# Side-chain requirements for a minibinder against a GNAT family acetyltransferase

The target was an acetyltransferase of the GNAT family from Thalassococcus, possibly a single domain of the full protein.

Target sequence: MKQTCVDIAEEADLSAIAAMLATLNDLHARQIPSRFRSDVTVADLEGFLRDKLATGAQAVVYRTEGVARAYLLWLVDGRPGDVLRHPRKVATLDQIYVDPICRRRGVARRMIRFFEMQAQLAGCSEWVATHYAFNNASQSLLQGAGAASDFYRLAKRL

Starting minibinder, 67 residues: MKELNVKLSKKDKKIIKKLMKEFKDYDKEEQQDMLNYLKKMAKNGGLEEFSKDPFEVLLEKVKEEMK

Structure prediction before any mutation:
């Protein structure tokens, strides 16, 4: 049986994931510097990731030669519903990043498909993702994975 | 690390086979990724947890890792 490159994250992956998150955050900080900090260290991001994992998030990695080159962070969100809405169990795709060296090889799609199957096993009826309006690459990736626009969040600075 | 030659029980093999039927529309590479994951889960705590509340299963895993 051939060794797979997509797997759940392990402790040894965490520093690589944090470095990728630092790169992802830098892209956002360049676009929205009023909201994203540019002074975040990799050590800070490791702590941030540990806290997310401790509170229920799950991480998927894609590895080459034992090194994580991409990751996907997701969580189950039990939405209780109210007088207007049915209760739902939703899988939230929180973060996805692929090292440029691995792009255009279907890595993101492969991780999203793995996440979809995990979400189904967890009893989720749908998955959702949110991206900032400037992020056309994320929009294209998520639509290519079958997601459709669901709602719009508008903001006005005061 | 793991050279442990742990064989899957007949029960776990049946569960995995049943679960994989749900994923037949995925391509072969994607199915292999999930199959490997399910085999890992079977070795670490059995697969019957998927027939229960997924939040409870996920929470217990996180609690174990924090010890």
């Amino acid at each position: 049986m051939k060794q797979t490159c997509v797997d759940i994250a392990e402790e040894a992956d965490l520093s690589a994931i944090a470095a990728m998150l630092a790169t992802l955050n830098d892209l956002h900080a360049r676009q929205i510097p009023s909201r994203f900090r540019s002074d975040v260290t990799v050590a800070d991001l490791e702590g941030f990731l540990r806290d997310k994992l401790a509170t229920g998030a799950q991480a998927v990695v894609y590895r080459t030669e034992g090194v994580a080159r991409a990751y996907l962070l997701w969580l189950v969100d039990g939405r209780p519903g109210d007088v207007l809405r049915h209760p739902r169990k939703v899988a939230t795709l929180d973060q996805i990043y692929v090292d440029p060296i691995c792009r255009r090889r279907g890595v993101a799609r492969r991780m999203i498909r793995f996440f979809e199957m995990q979400a189904q096993l967890a009893g989720c009826s749908e998955w959702v993702a949110t991206h900032y309006a400037f992020n056309n690459a994320s929009q294209s990736l998520l639509q290519g994975a079958g997601a459709a626009s669901d709602f719009y969040r508008l903001a006005k600075r005061l | 690390m793991k050279e442990l030659n742990v064989k899957l029980s007949k029960k776990d093999k049946k569960i995995i086979k049943k679960l994989m039927k749900e994923f037949k529309d995925y391509d072969k590479e994607e199915q292999q990724d999930m199959l490997n994951y399910l085999k890992k889960m079977a070795k670490n705590g059995g697969l019957e947890e998927f027939s229960k509340d997924p939040f409870e299963v996920l929470l217990e895993k996180v609690k174990e890792e924090m010890k």

The site combined a helical surface of the target, bearing basic R109, R110 and R113, hydrophobic F114, M117 and L121, and polar Q118 and Q120, with a strand near its N-terminus. Below, target residues are always identified as such, and all others belong to the binder. All structures and binding effects were predicted by computation, and none was measured. Each mutant was made from and compared with the current lead, initially the starting design.

(1) Q32Y+Y37W altered helix 2, where Q32 touched target M1 and Y37 lay against target I8 and F114. For predicted binding, the pair was inconsequential. In a shifted pose, Y32 met target K2, while W37 kept the tyrosine's partners and added target M117, Q118 and L121. The patch apparently accommodated a larger ring, without net benefit.

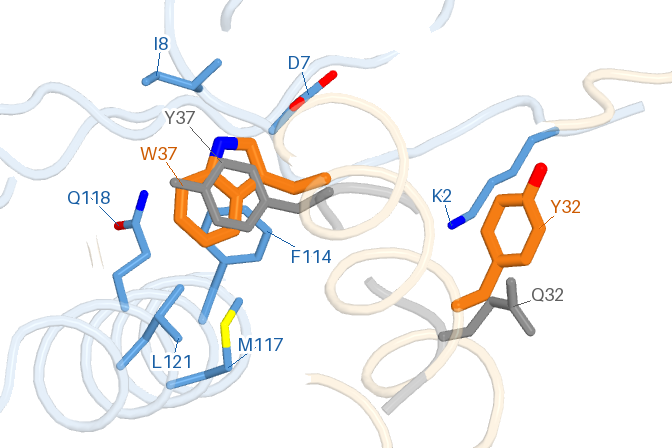
Q32Y+Y37W near target K2, I8, F114 and M117, with old side chains in gray, new ones in orange and target residues in blue. In every panel, a dashed line is a polar contact in that particular model; only those that persist from model to model count as bonds in the text.

(2) D33Q+L58H replaced the peripheral L58 of helix 3 and an aspartate in helix 2 that contacted target T4, V6 and F114 and formed a salt bridge with target R110. Once these substitutions were made, the modelled interaction was undermined. Q33 lacked both the salt bridge and the hydrogen bond to target T4, and in the shifted pose E30 lost its pairing with target R109. Removing a charge beside the arginines was the likelier cause.

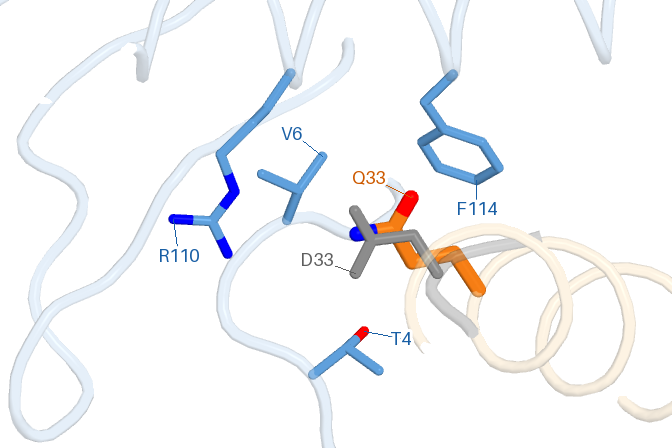
D33Q with target T4, V6, R110 and F114.

(3) E30I+D33V put branched hydrophobic residues in place of the helix 2 acids paired with target R109 and R110. The change severely hurt predicted binding. No reliable pose emerged, plausibly because the basic patch had lost complementary charges.

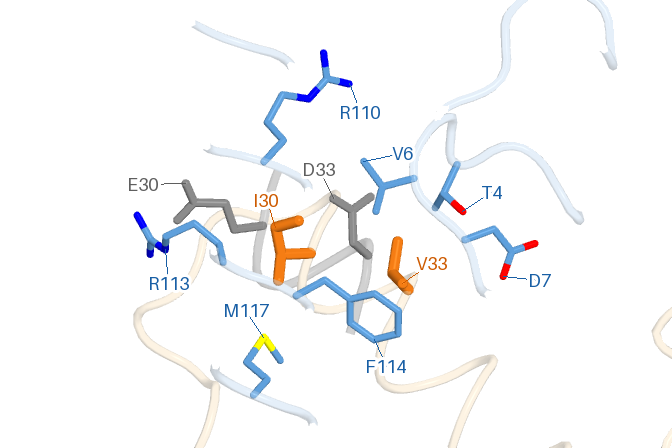
E30I+D33V with target V6, R110, R113 and F114.

(4) E29D+L47T shortened a helix 2 acid paired with target R110 and changed a loop residue that had no stable target contact. As a result, considerable predicted affinity was gained, and the mutant became the current lead. D29 kept the salt bridge, and T47 remained off the interface. The pose shifted, bringing K18 against target Q120 and L19 against target M117 and Q120, while F23 left target M117. The shorter acid may have seated helix 1 better, although neither substitution was tested alone.

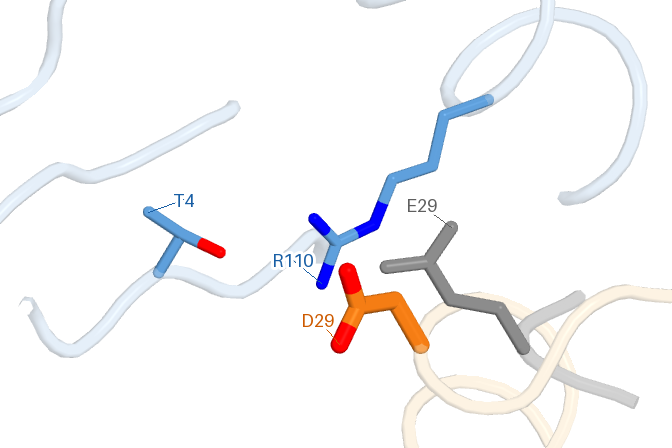
E29D with target T4 and R110.

(5) D29E+E30M restored glutamate opposite target R110 and replaced the acid that now bridged target R109 and R113. Relative to the current lead, it seemed to strongly disfavor complex formation in the model. E29 kept its salt bridge, whereas M30 merely rested against target R110 and R113. Lost charge pairing probably contributed, as may the longer acid at position 29.

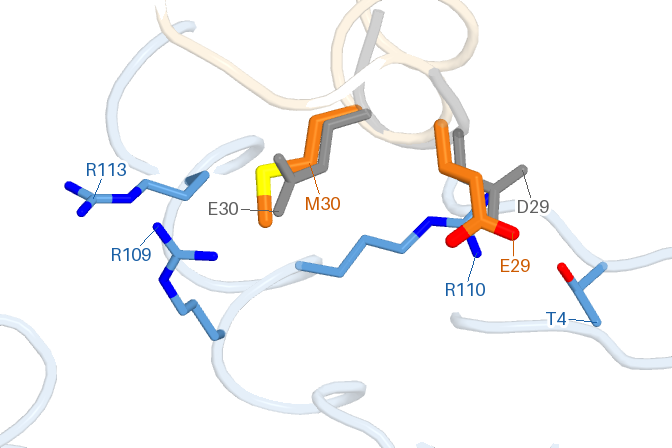
D29E+E30M with target R109, R110 and R113.

(6) L19D+D29W changed the helix 1 leucine lying against target M117, Q120 and L121, together with an aspartate paired with target R110. For computed binding, the combination was very harmful. The binder could not be placed with confidence. Either a charge facing hydrophobic surface or the missing salt bridge could have been responsible.

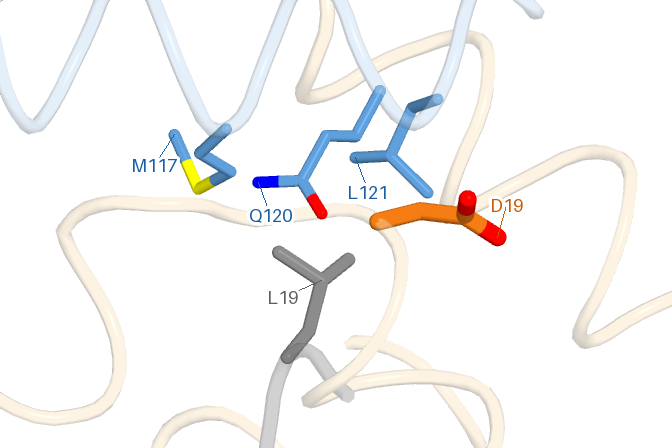
L19D, superimposed on the earlier design's pose, with target M117, Q120 and L121.

(7) E30P+D33E altered the partner of target R109 and R113 and lengthened the aspartate that linked target R110 and the backbone of target V6. With both substitutions made, the predicted interaction was greatly undermined. No dependable pose was available to explain this, but proline removes the charge and can distort a helix.

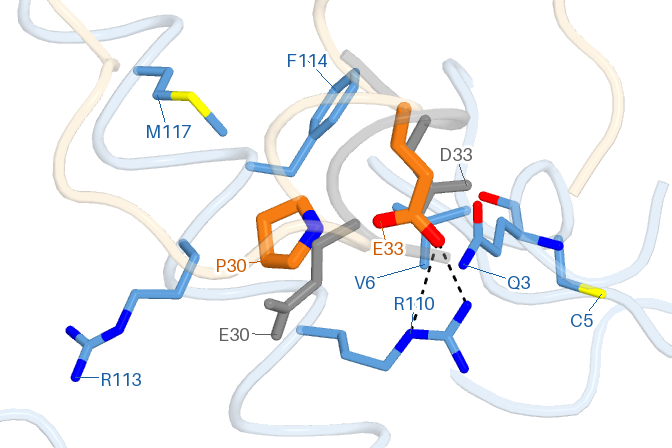
E30P+D33E with target V6, R110, R113 and F114.

(8) F50Y+F55H made two rings more polar, one in a loop and one in helix 3, both touching target L121. The change was neutral for predicted binding. H55 retained that contact and Y50 did not, while K18 formed a hydrogen bond to target Q120. This edge of the interface appeared to tolerate polar aromatic residues.

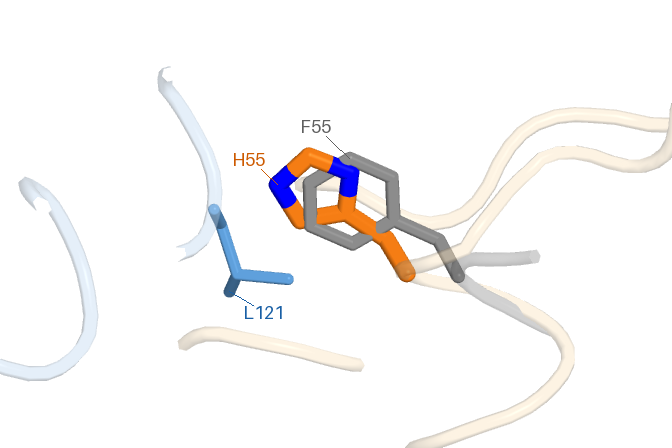
F55H with target L121.

(9) D27Q+Y37L replaced a loop acid that grazed target R109 and the tyrosine now covering target I8, F114, M117 and Q118. As a result, much predicted affinity was lost. Q27 made no lasting contact, and L37 kept the hydrophobic partners but not target Q118. Since tryptophan had been tolerated, position 37 may have needed a broad ring more than hydrophobicity alone.

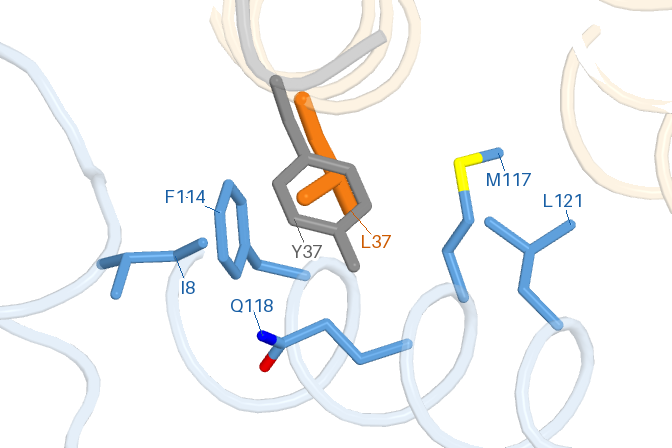
Y37L with target I8, F114, M117 and Q118.

(10) K18L+F55E changed a helix 1 contact with target Q120 and the helix 3 contact with target L121. Compared with the current lead, the mutant was predicted to disfavor complex formation markedly. Neither new residue engaged the target steadily, and as the pose moved, L19 left target M117 and Q120, and E22 lost its hydrogen bond to the latter. Unlike histidine, a carboxylate probably suited target L121 poorly, though losing K18 could also have displaced helix 1.

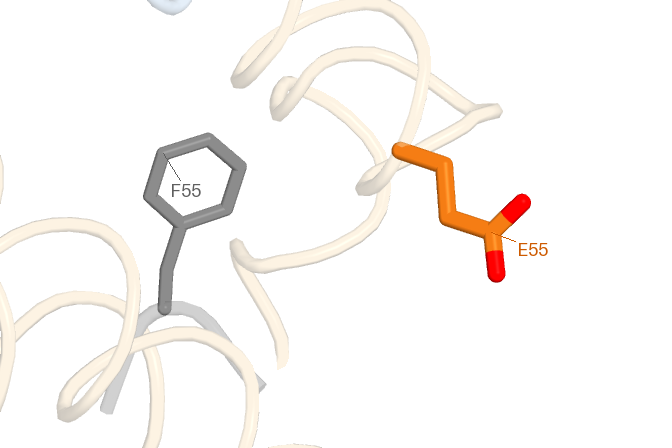
F55E, with the old binder superimposed on the new pose and no target residue near enough to draw.

(11) E22L+Y37N replaced the helix 1 glutamate hydrogen-bonded to target Q120 and the ring spanning target I8, F114, M117 and Q118. For modelled binding, this was harmful. L22 only brushed target Q120. N37 touched target F114 and hydrogen-bonded to target Q118, but gave up target I8 and M117, again suggesting that a small side chain could not cover this patch.

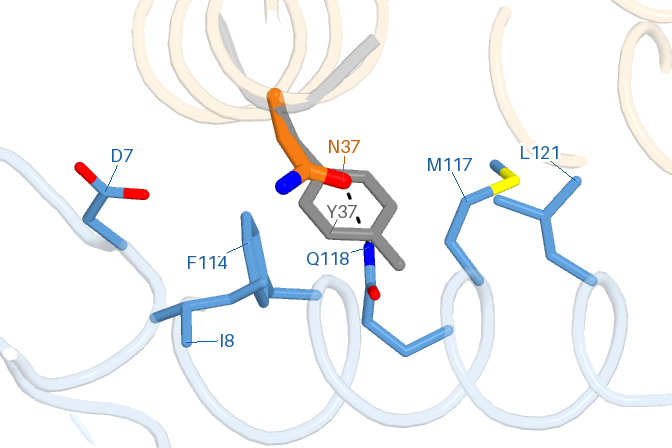
Y37N with target I8, F114, M117 and Q118.

(12) L19N+D33Y introduced an amide at the leucine facing target M117, Q120 and L121, and a ring at the aspartate engaging target V6, R110 and F114. Once they were in place, the computed interaction was badly undermined. No credible pose was found, consistent with disruption of both a hydrophobic and a charged anchor.

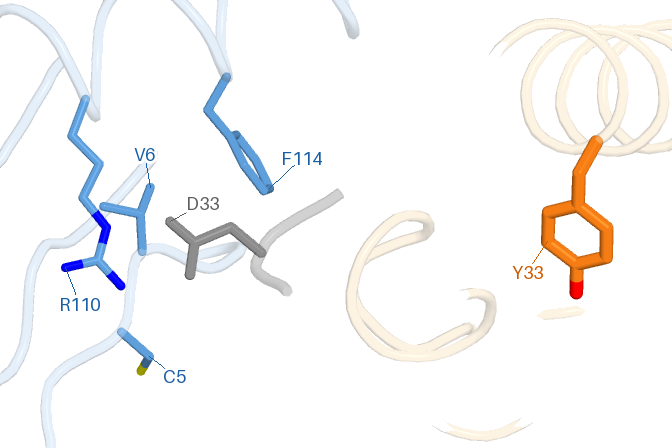
D33Y, superimposed on the earlier design's pose, with target C5, V6, R110 and F114.

(13) Y26W+P54A enlarged a loop ring resting on target R113 and replaced a helix 3 proline that no longer had a stable target contact. The change helped predicted binding, and both substitutions joined E29D+L47T in the current lead. W26 still lay on target R113, A54 stayed off the interface, and K18 now hydrogen-bonded to target Q120. These contacts did not clearly explain the gain. Better stacking of indole on arginine and a more stable helix 3 were both possible.

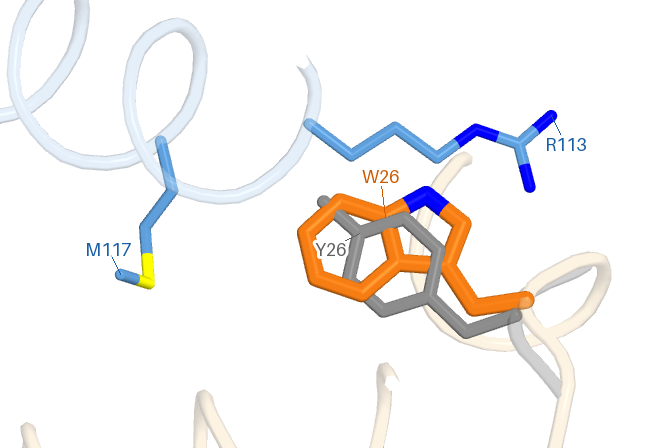
Y26W with target R113 and M117.

(14) D27G+D33E removed the loop acid, now paired with target R109, and extended the aspartate bound to target R110 and the backbone of target V6. In consequence, predicted affinity was lost. G27 made no stable contact. E33 kept its partners and added target T4 and C5, but D29 parted from target R110 and E30 lost its salt bridge to target R109. The longer acid or the more flexible loop may have disturbed the surrounding charge network.

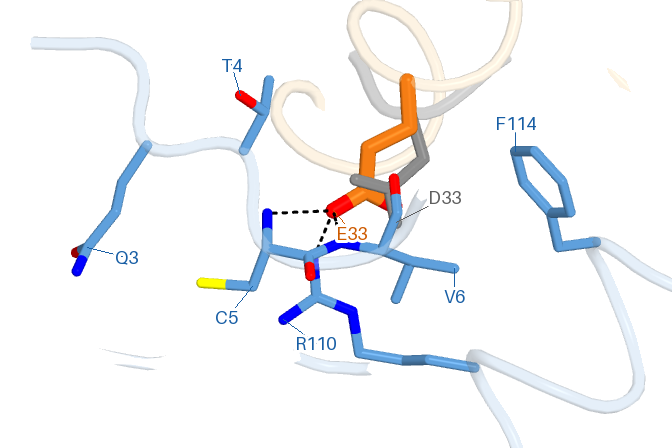
D33E with target T4, C5, V6, R110 and F114.

(15) D25Y+D27N replaced a helix 1 acid that scarcely reached target R113 and the loop acid paired with target R109. Relative to the current lead, modelled complex formation seemed unaffected. Neither new residue held a target contact, so the salt bridge at position 27 appeared dispensable. By inference, its loss alone was unlikely to explain mutant 14, and Y37L was the likelier cause in mutant 9.

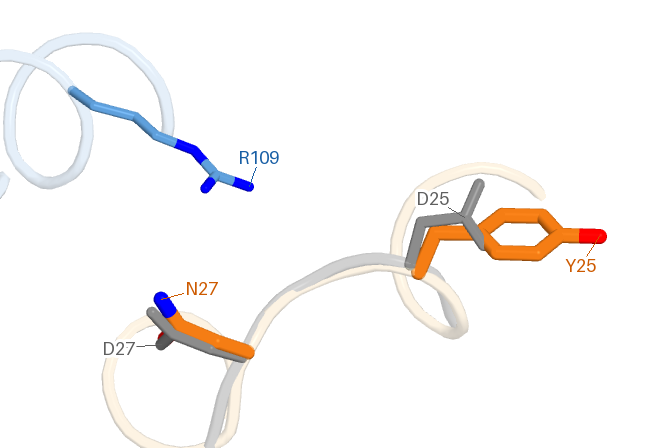
D25Y+D27N with target R109.

(16) D29Y+D33L replaced both helix 2 aspartates paired with target R110. As a result, a great deal of computed affinity was lost. Y29 touched target T4 and R110 and hydrogen-bonded to the backbone of target C5 and V6, while L33 met target T4 and V6. D27 switched from target R109 to target R110, and E30 and K40 lost their salt bridges to target R109 and E10, respectively. The new contacts apparently could not replace the original charge pairing.

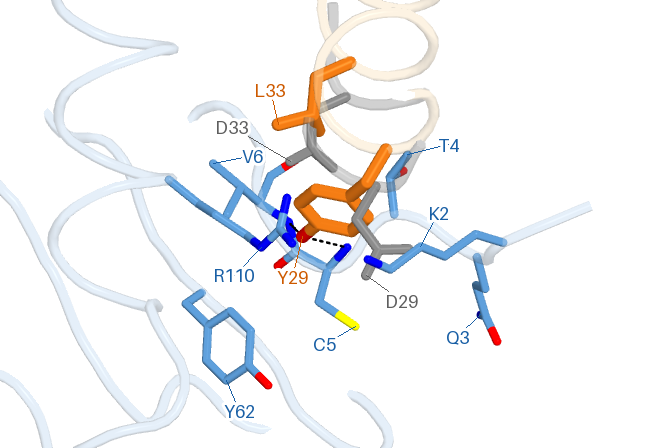
D29Y+D33L with target T4, C5, V6 and R110.

(17) D29W+M34L changed an acid paired with target R110 and the helix 2 methionine touching target M117. For predicted binding, the pair was harmful. W29 lay against target R110 without a salt bridge, and L34 still touched target M117. The missing charge was the simplest explanation, although a poorer fit of leucine could not be excluded.

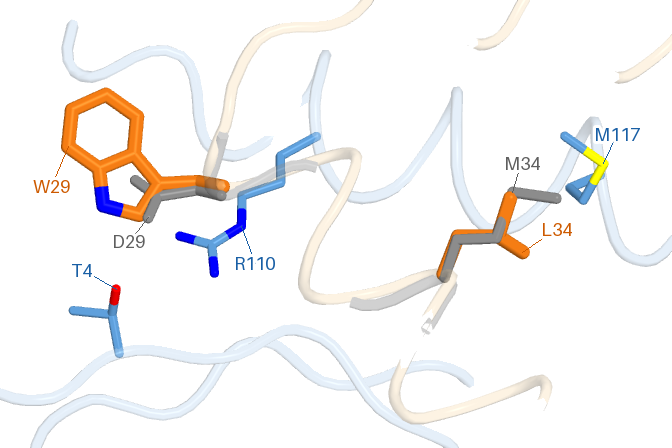
D29W+M34L with target T4, R110 and M117.

The best design overall was mutant 13, carrying Y26W+E29D+L47T+P54A. Its interface was modelled with confidence, and its predicted binding was far better than that of the starting design.

Final sequence: MKELNVKLSKKDKKIIKKLMKEFKDWDKDEQQDMLNYLKKMAKNGGTEEFSKDAFEVLLEKVKEEMK

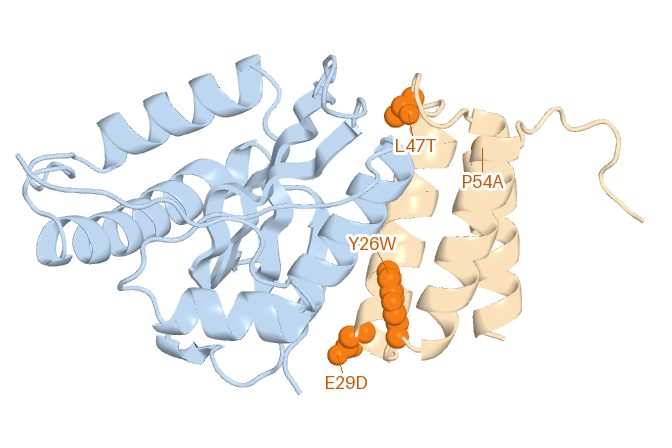
The final complex, with the target in pale blue, the binder in pale orange and side chains differing from the start as orange spheres.

Because substitutions came in pairs, the preferences of individual positions remained inferences. The predictions chiefly favored an acidic face on helix 2, with D29 and D33 meeting target R110 and E30 bridging target R109 and R113. Beside it, they favored a large aromatic residue at position 37 over target I8, F114, M117 and Q118, and hydrophobic L19 against target M117 and L121. Tryptophan at position 26, over target R113, was favored together with A54, as D29 was together with T47. The modelled interface was completed by M34 on target M117, K18 and E22 at target Q120, K40 paired with target D7 and E10, and rings at positions 50 and 55 beside target L121. Positions 25, 27, 32 and 50 tolerated some change. The predictions argued against neutralizing the helix 2 acids or lengthening its aspartates, shrinking residue 37, making residue 19 polar, or placing an acid at position 55, even where new contacts appeared in exchange.